Antibody Fv variants against a bdelloid NHL repeat protein

The target is an NHL repeat-containing protein from Bdelloidea, possibly a single domain of it: MKWVEGAKQGIVVAGGQGQGNGLTQLYCPQGVVVDQLGTVYVADQGNDRIMRWPKGATQGSAIVGGNGRGGQSNQLYGPVGLSFDRHGNLYVVDYGNHRVQEFNIDSNA

The starting antibody Fv has these heavy and light chains: VH: QITLKESGPTLVKPTQTLTLTCTFSGFSLDTDFEAVSWIRQPPGKALEWLASIIGVDEKYYNPSLKSRLTVTKDTSKNQVVLTMTNMDPVDTATYYCARLENIYFGYWGQGTLVTVSS VL: DIQMTQSPSSLSTSVGDRVTITCRASQDHYDYFAWYQQKPGKAPKLLIYDATNLQSGVASRFSGSGSGTDFTFTISSLQPEDVATYFCQQFRGGLSTFGQGTKLEIK

In silico complex, binder last:
Amino acid sequence: MKWVEGAKQGIVVAGGQGQGNGLTQLYCPQGVVVDQLGTVYVADQGNDRIMRWPKGATQGSAIVGGNGRGGQSNQLYGPVGLSFDRHGNLYVVDYGNHRVQEFNIDSNA
Amino acid sequence: QITLKESGPTLVKPTQTLTLTCTFSGFSLDTDFEAVSWIRQPPGKALEWLASIIGVDEKYYNPSLKSRLTVTKDTSKNQVVLTMTNMDPVDTATYYCARLENIYFGYWGQGTLVTVSS
Amino acid sequence: DIQMTQSPSSLSTSVGDRVTITCRASQDHYDYFAWYQQKPGKAPKLLIYDATNLQSGVASRFSGSGSGTDFTFTISSLQPEDVATYFCQQFRGGLSTFGQGTKLEIK
Repeated sequence: MKWVEGAKQGIVVAGGQGQGNGLTQLYCPQGVVVDQLGTVYVADQGNDRIMRWPKGATQGSAIVGGNGRGGQSNQLYGPVGLSFDRHGNLYVVDYGNHRVQEFNIDSNA
Repeated sequence: QITLKESGPTLVKPTQTLTLTCTFSGFSLDTDFEAVSWIRQPPGKALEWLASIIGVDEKYYNPSLKSRLTVTKDTSKNQVVLTMTNMDPVDTATYYCARLENIYFGYWGQGTLVTVSS
Repeated sequence: DIQMTQSPSSLSTSVGDRVTITCRASQDHYDYFAWYQQKPGKAPKLLIYDATNLQSGVASRFSGSGSGTDFTFTISSLQPEDVATYFCQQFRGGLSTFGQGTKLEIK
């Protein structure tokens, strides 16, 4: 599976500990975006979750998903894409639930 | 009861553009988020996924055909439209539309055979 | 580009026999995988979703297993009405791919 890396210096900024569902791991990741603070967000499709790595973090945290595959508010089904809207909110394509979700990334999660 | 039905020309000439319409029922007309895919099958051959449209306007295309395909929704008519440009005899197939159940094709139309010949 | 290898391409066997069909994906998909049955002149019918789950209304003699790259479809005891072509499907990154199909016949 493709590693998610920062654009500069060639260092690993997300994942980096092999394939899996741990906080340093990803499984079939399908999208990556970076906010203005250097925080990396990844659509970790194989784990049905969105992962977040603040700049310099040694492990990530799930901002949504990782609670089983499904359609409940804390679940995802095959997330395929990420982007920011013009207001800086995170926009997630939750393919298998046929919806796009928006997340306020100013939360302390 | 969920049903889908494909409509459009059954014969097109090489180089022409094919336009197929999938009309579905058994959903509320107020629902904008039904996910639909197009799949084709040449006579006696394997299924080939062409395109999916999910959510309001999230579109996905078979990479080998992406330059030739466009899929759109018309929620006012409860329809999804597939356009495929530059048709060739090898594109002769039965074209199906299907409703996605999550990421799988749970409900299928009966299919429509499109023949590409002079 | 994701490729599927489905085997065998055809199979002829007897009523009551156990039938096994396999699909191997070129890339790992965890369990985003399905099996379809298609009878002549008909649209495909979804039998198994998420690799192992039986679709509602599908007979219990059908089952699926596997994850990652290797997936297996089984009919525990073949019935006459199971004559059909069977297709696997996998999904990754918004893209779907089918196997080339297995034509199942009764001797």

At the site, the heavy chain covers target Y77, V80, Y95 and H98, while the light chain meets a more polar patch around target Y27, Q45, D48 and R69. Numbering is sequential along each chain and follows no antibody scheme. All structures and binding effects here are computed predictions, not experimental measurements.

The first design combines heavy L100R with light Y32F. Heavy L100 grazes target Y95 and H98, while light Y32 rests against target Q45, R69 and G78 and hydrogen-bonds to D48 and the Q45 backbone. Predicted affinity is far lower than for the start, and no reliable pose emerges. Removing the tyrosine hydroxyl or burying an arginine could each be responsible.

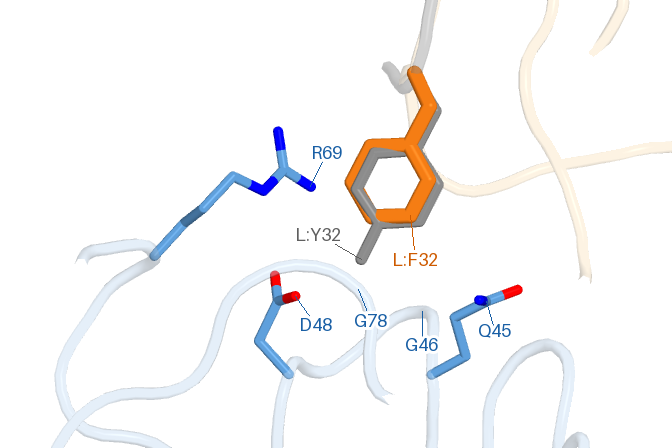
Light Y32F is overlaid on the earlier pose near target Q45, D48 and R69, with the old side chain gray, the new one orange and target residues blue. Only one of the repeated predictions is pictured each time, with dashes for its possible hydrogen bonds; the discussion ignores those that don't recur across predictions.

Light H29M replaces a histidine that has no steady contact with the target. The change is predicted to boost binding and becomes the running best. The methionine only brushes target C28, but light Y32 gains a hydrogen bond to target R69 while losing its bond to Q45. Heavy S52 and I103 lose contacts with target Y95 and Y77, respectively. The benefit may be indirect, through a resettling of the light-chain loop.

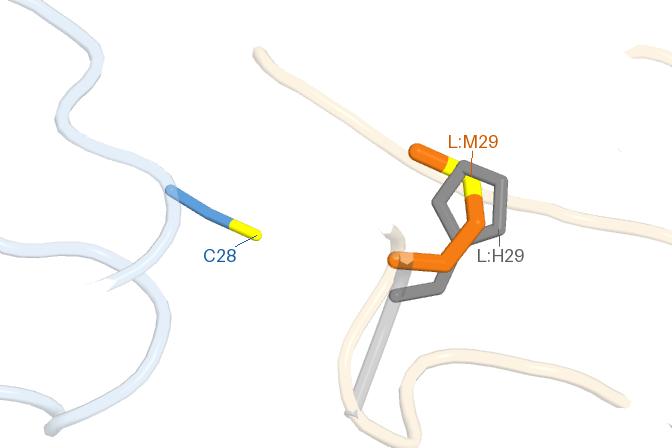
Light H29M is shown beside target C28.

In light Y30F/G93V, the original tyrosine lies against target Y27 and G46, and the glycine backbone hydrogen-bonds to target Q30 and Q45. The pair is predicted to diminish binding greatly. The complex cannot be placed with confidence, perhaps because valine crowds a close backbone approach, although the lost hydroxyl may also matter.

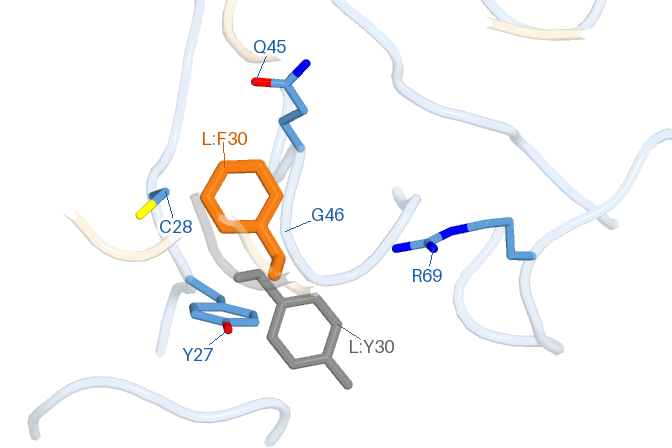
Light Y30F appears with target Y27, Q45 and G46.

Heavy I54Q/I103Y alters two isoleucines that touch target Y95, the first also touching H98. Predicted affinity falls far below that of the running best, with no dependable pose. Glutamine may be too polar for these ring surfaces, or tyrosine too bulky for the space.

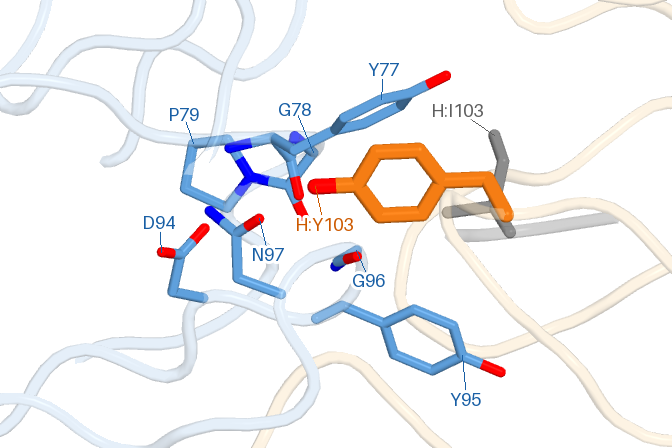
Heavy I103Y is superimposed on the earlier pose near target Y77, Y95 and G96.

Heavy F33D changes a residue whose backbone hydrogen-bonds to target H98. Predicted affinity is about the same, and the change is not kept. That bond persists, and heavy G55 adds a backbone bond to the same histidine. A main-chain contact plausibly explains why such different side chains are tolerated.

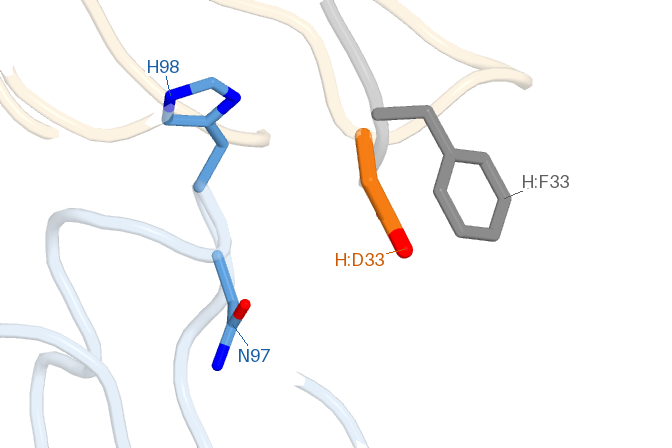
Heavy F33D is shown with target N97 and H98.

Heavy D32L/I54L replaces an aspartate that skims target N97, H98 and R99, and the isoleucine against target Y95 and H98. This design is predicted to diminish binding. Heavy L32 makes no steady contact, while heavy L54 keeps both partners, and heavy V56 replaces heavy E58 against target V100. Altered branching or the loss of an acid near target R99 might account for the decline.

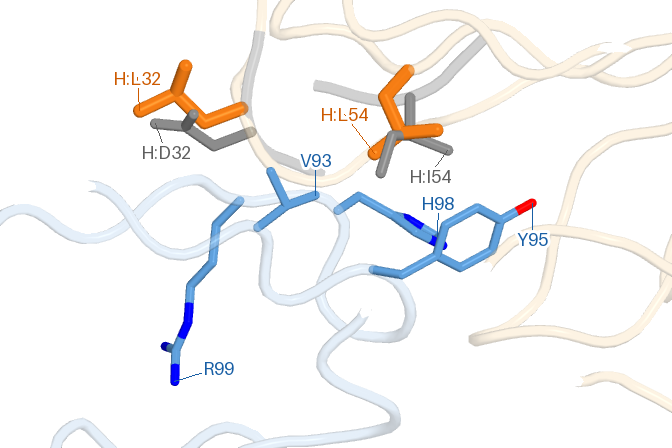
Heavy D32L/I54L appears with target Y95, H98 and R99.

Light Y32Q/F91Q exchanges two aromatic residues. Light Y32 contacts target Q45 and Y77 and hydrogen-bonds to D48, R69 and the G78 backbone; light F91 covers target V80 and Y95. Predicted affinity is much lower, and the binding arrangement becomes uncertain. Flexible glutamines probably cannot replace the rings' broad packing surfaces.

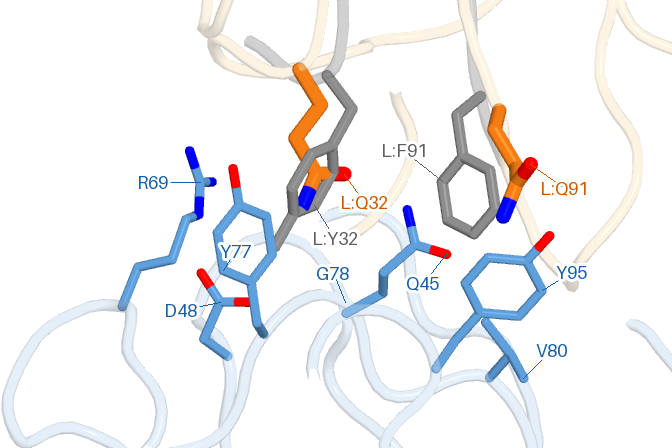
Light Y32Q/F91Q is overlaid on the earlier pose among target D48, R69, V80 and Y95.

Heavy D32G removes the aspartate side chain at the fringe of target N97, H98 and R99. Predicted binding is essentially unchanged, so the running best stands. Glycine retains a glancing contact with target H98, and the result suggests that the acid contributes little.

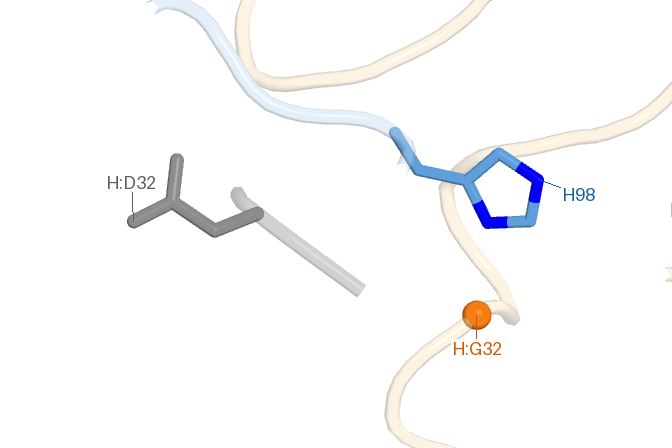
Heavy D32G is shown near target H98, with the old binder laid onto the new pose.

The next design pairs heavy F33D, at the backbone contact with target H98, with light Y30K, where tyrosine touches target Y27 and G46. Predicted affinity is higher, and both changes join light H29M in the running best. Those contacts survive, and the lysine adds a hydrogen bond to the target G46 backbone. Light Y32 and F91 gain contacts with target Q45, although the former loses its Y77 packing and G78 bond. Because heavy F33D alone is neutral, the lysine probably supplies the gain, its amine suiting a backbone carbonyl.

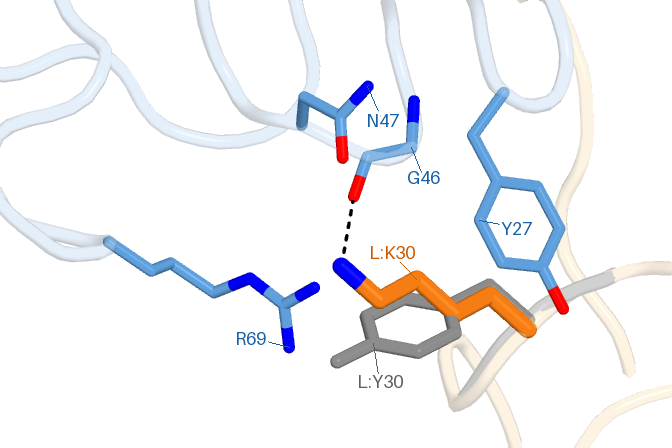
Light Y30K appears with target Y27, G46 and N47.

Heavy E34K/Y60N changes a glutamate in marginal contact with target H98 and a tyrosine resting on target V80 and Y95. Together they are predicted to diminish binding. The lysine remains peripheral, while asparagine reaches target Y95 but not V80. Reduced hydrophobic coverage is a likely cause, though the charge reversal is not tested separately.

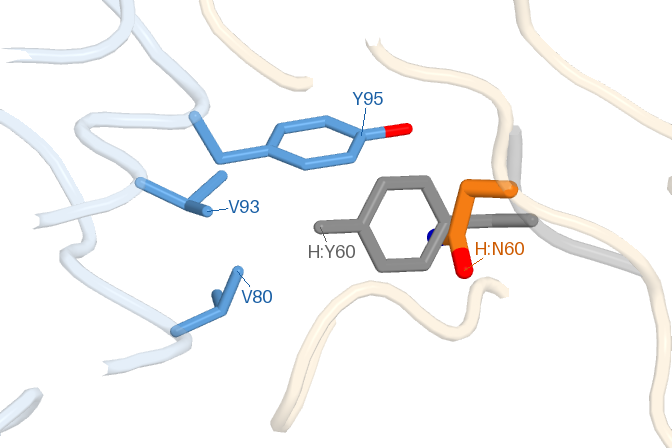
Heavy Y60N is shown with target V80, V93 and Y95.

In light D50Y/F91Y, the original aspartate forms a salt bridge with target R69 and a hydrogen bond to Y77, and the phenylalanine touches target Q45, V80 and Y95. Predicted affinity is far lower, leaving no credible pose. The lost charge pair could explain this, as could a hydroxyl forced into a nonpolar contact.

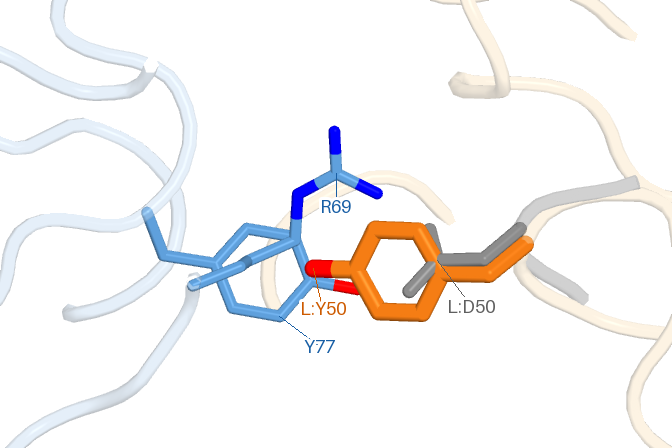
Light D50Y is superimposed on the earlier pose beside target R69 and Y77.

Light K30I/D50Y replaces the lysine that contacts target Y27 and G46 and the aspartate that engages target R69 and Y77. The combination is predicted to diminish binding sharply, and its contacts cannot be assigned. Isoleucine cannot donate the lysine's hydrogen bond, but light D50Y is also suspect, being shared with the preceding design.

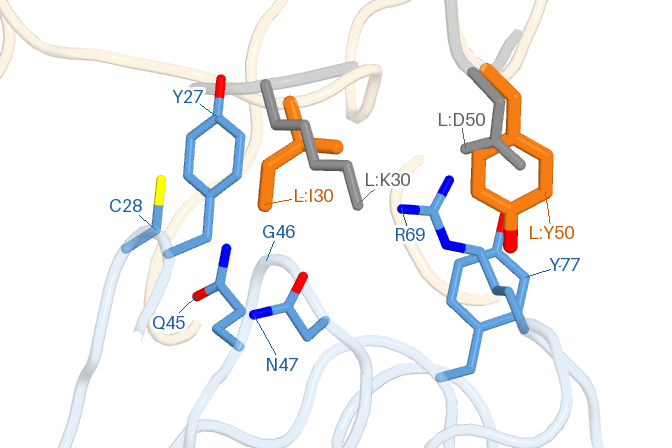
Light K30I/D50Y is overlaid on the earlier pose near target Y27, G46, R69 and Y77.

Heavy D33R/I103V changes the aspartate whose backbone bonds to target H98 and the isoleucine against target Y77 and Y95. It is predicted to boost binding, and both changes enter the running best. Each new residue keeps its predecessor's contacts, although the arginine approaches the like charge of target R99. Light Y32 regains its target Y77 packing and G78 bond while losing its Q45 bond. The smaller valine may permit closer seating, but neither change is isolated.

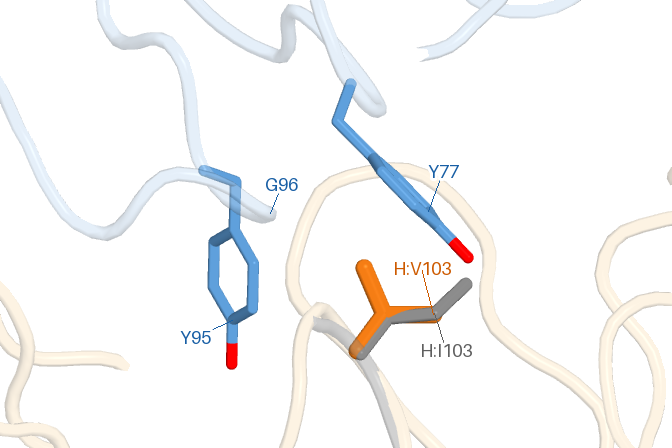
Heavy I103V appears with target Y77, Y95 and G96.

Light D31V/D50I substitutes both aspartates that form salt bridges with target R69, the second also bonding to Y77. Predicted affinity is much lower, and no trustworthy complex results. Nonpolar side chains presumably leave the target arginine without compensating charge.

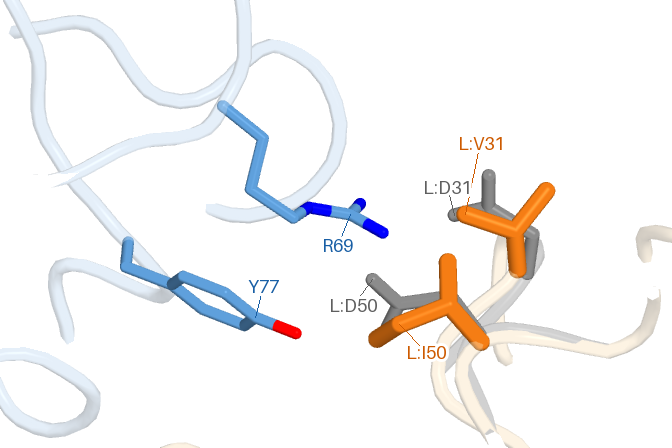
Light D31V/D50I is superimposed on the earlier pose near target R69 and Y77.

Heavy I54L/N102G alters the isoleucine against target Y95 and H98 and an asparagine that touches target Y77 and hydrogen-bonds to G96 and H98. This design has lower predicted affinity. Leucine keeps both partners, but glycine retains only the backbone bond to target H98, and heavy G55 loses its own bond there. The missing asparagine side chain is a plausible cause, although both designs containing heavy I54L fare worse.

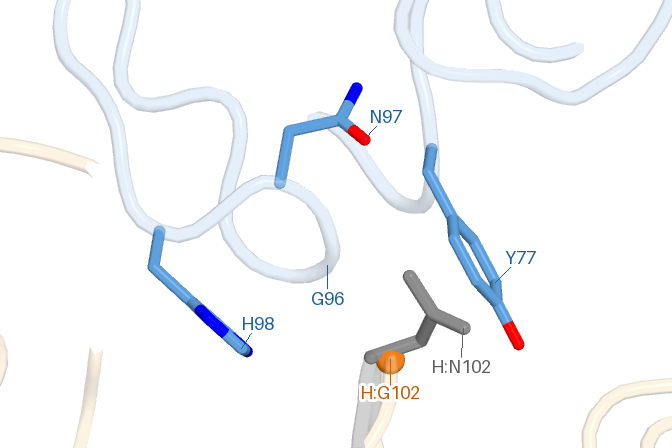
Heavy N102G is shown with target Y77, G96 and H98.

The best design overall carries heavy F33R/I103V and light H29M/Y30K, with a confidently modelled interface and far higher predicted affinity than the start: VH: QITLKESGPTLVKPTQTLTLTCTFSGFSLDTDREAVSWIRQPPGKALEWLASIIGVDEKYYNPSLKSRLTVTKDTSKNQVVLTMTNMDPVDTATYYCARLENVYFGYWGQGTLVTVSS VL: DIQMTQSPSSLSTSVGDRVTITCRASQDMKDYFAWYQQKPGKAPKLLIYDATNLQSGVASRFSGSGSGTDFTFTISSLQPEDVATYFCQQFRGGLSTFGQGTKLEIK

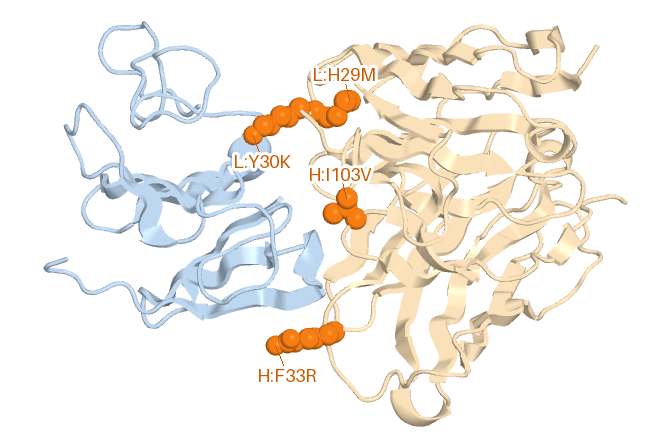
The whole final complex shows the target in pale blue and the binder in pale orange, with side chains that differ from the start as orange spheres.

The predictions favor hydrophobic cover around target Y95, with aromatic rings at heavy 60 and light 91 and compact branched side chains at heavy 54 and 103. Target R69 appears best served by acids at light 31 and 50, alongside a tyrosine at light 32 that also bonds to target D48. Lysine at light 30 and asparagine at heavy 102 hydrogen-bond to the target backbone, glycine at light 93 allows a close approach to target Q45, and methionine is preferred to histidine at light 29. Heavy 32 and 33 seem more permissive. Although much of the evidence comes from paired changes, the predictions argue against removing the acids around target R69, replacing the central rings with polar side chains, or adding bulk at heavy 103 and light 93.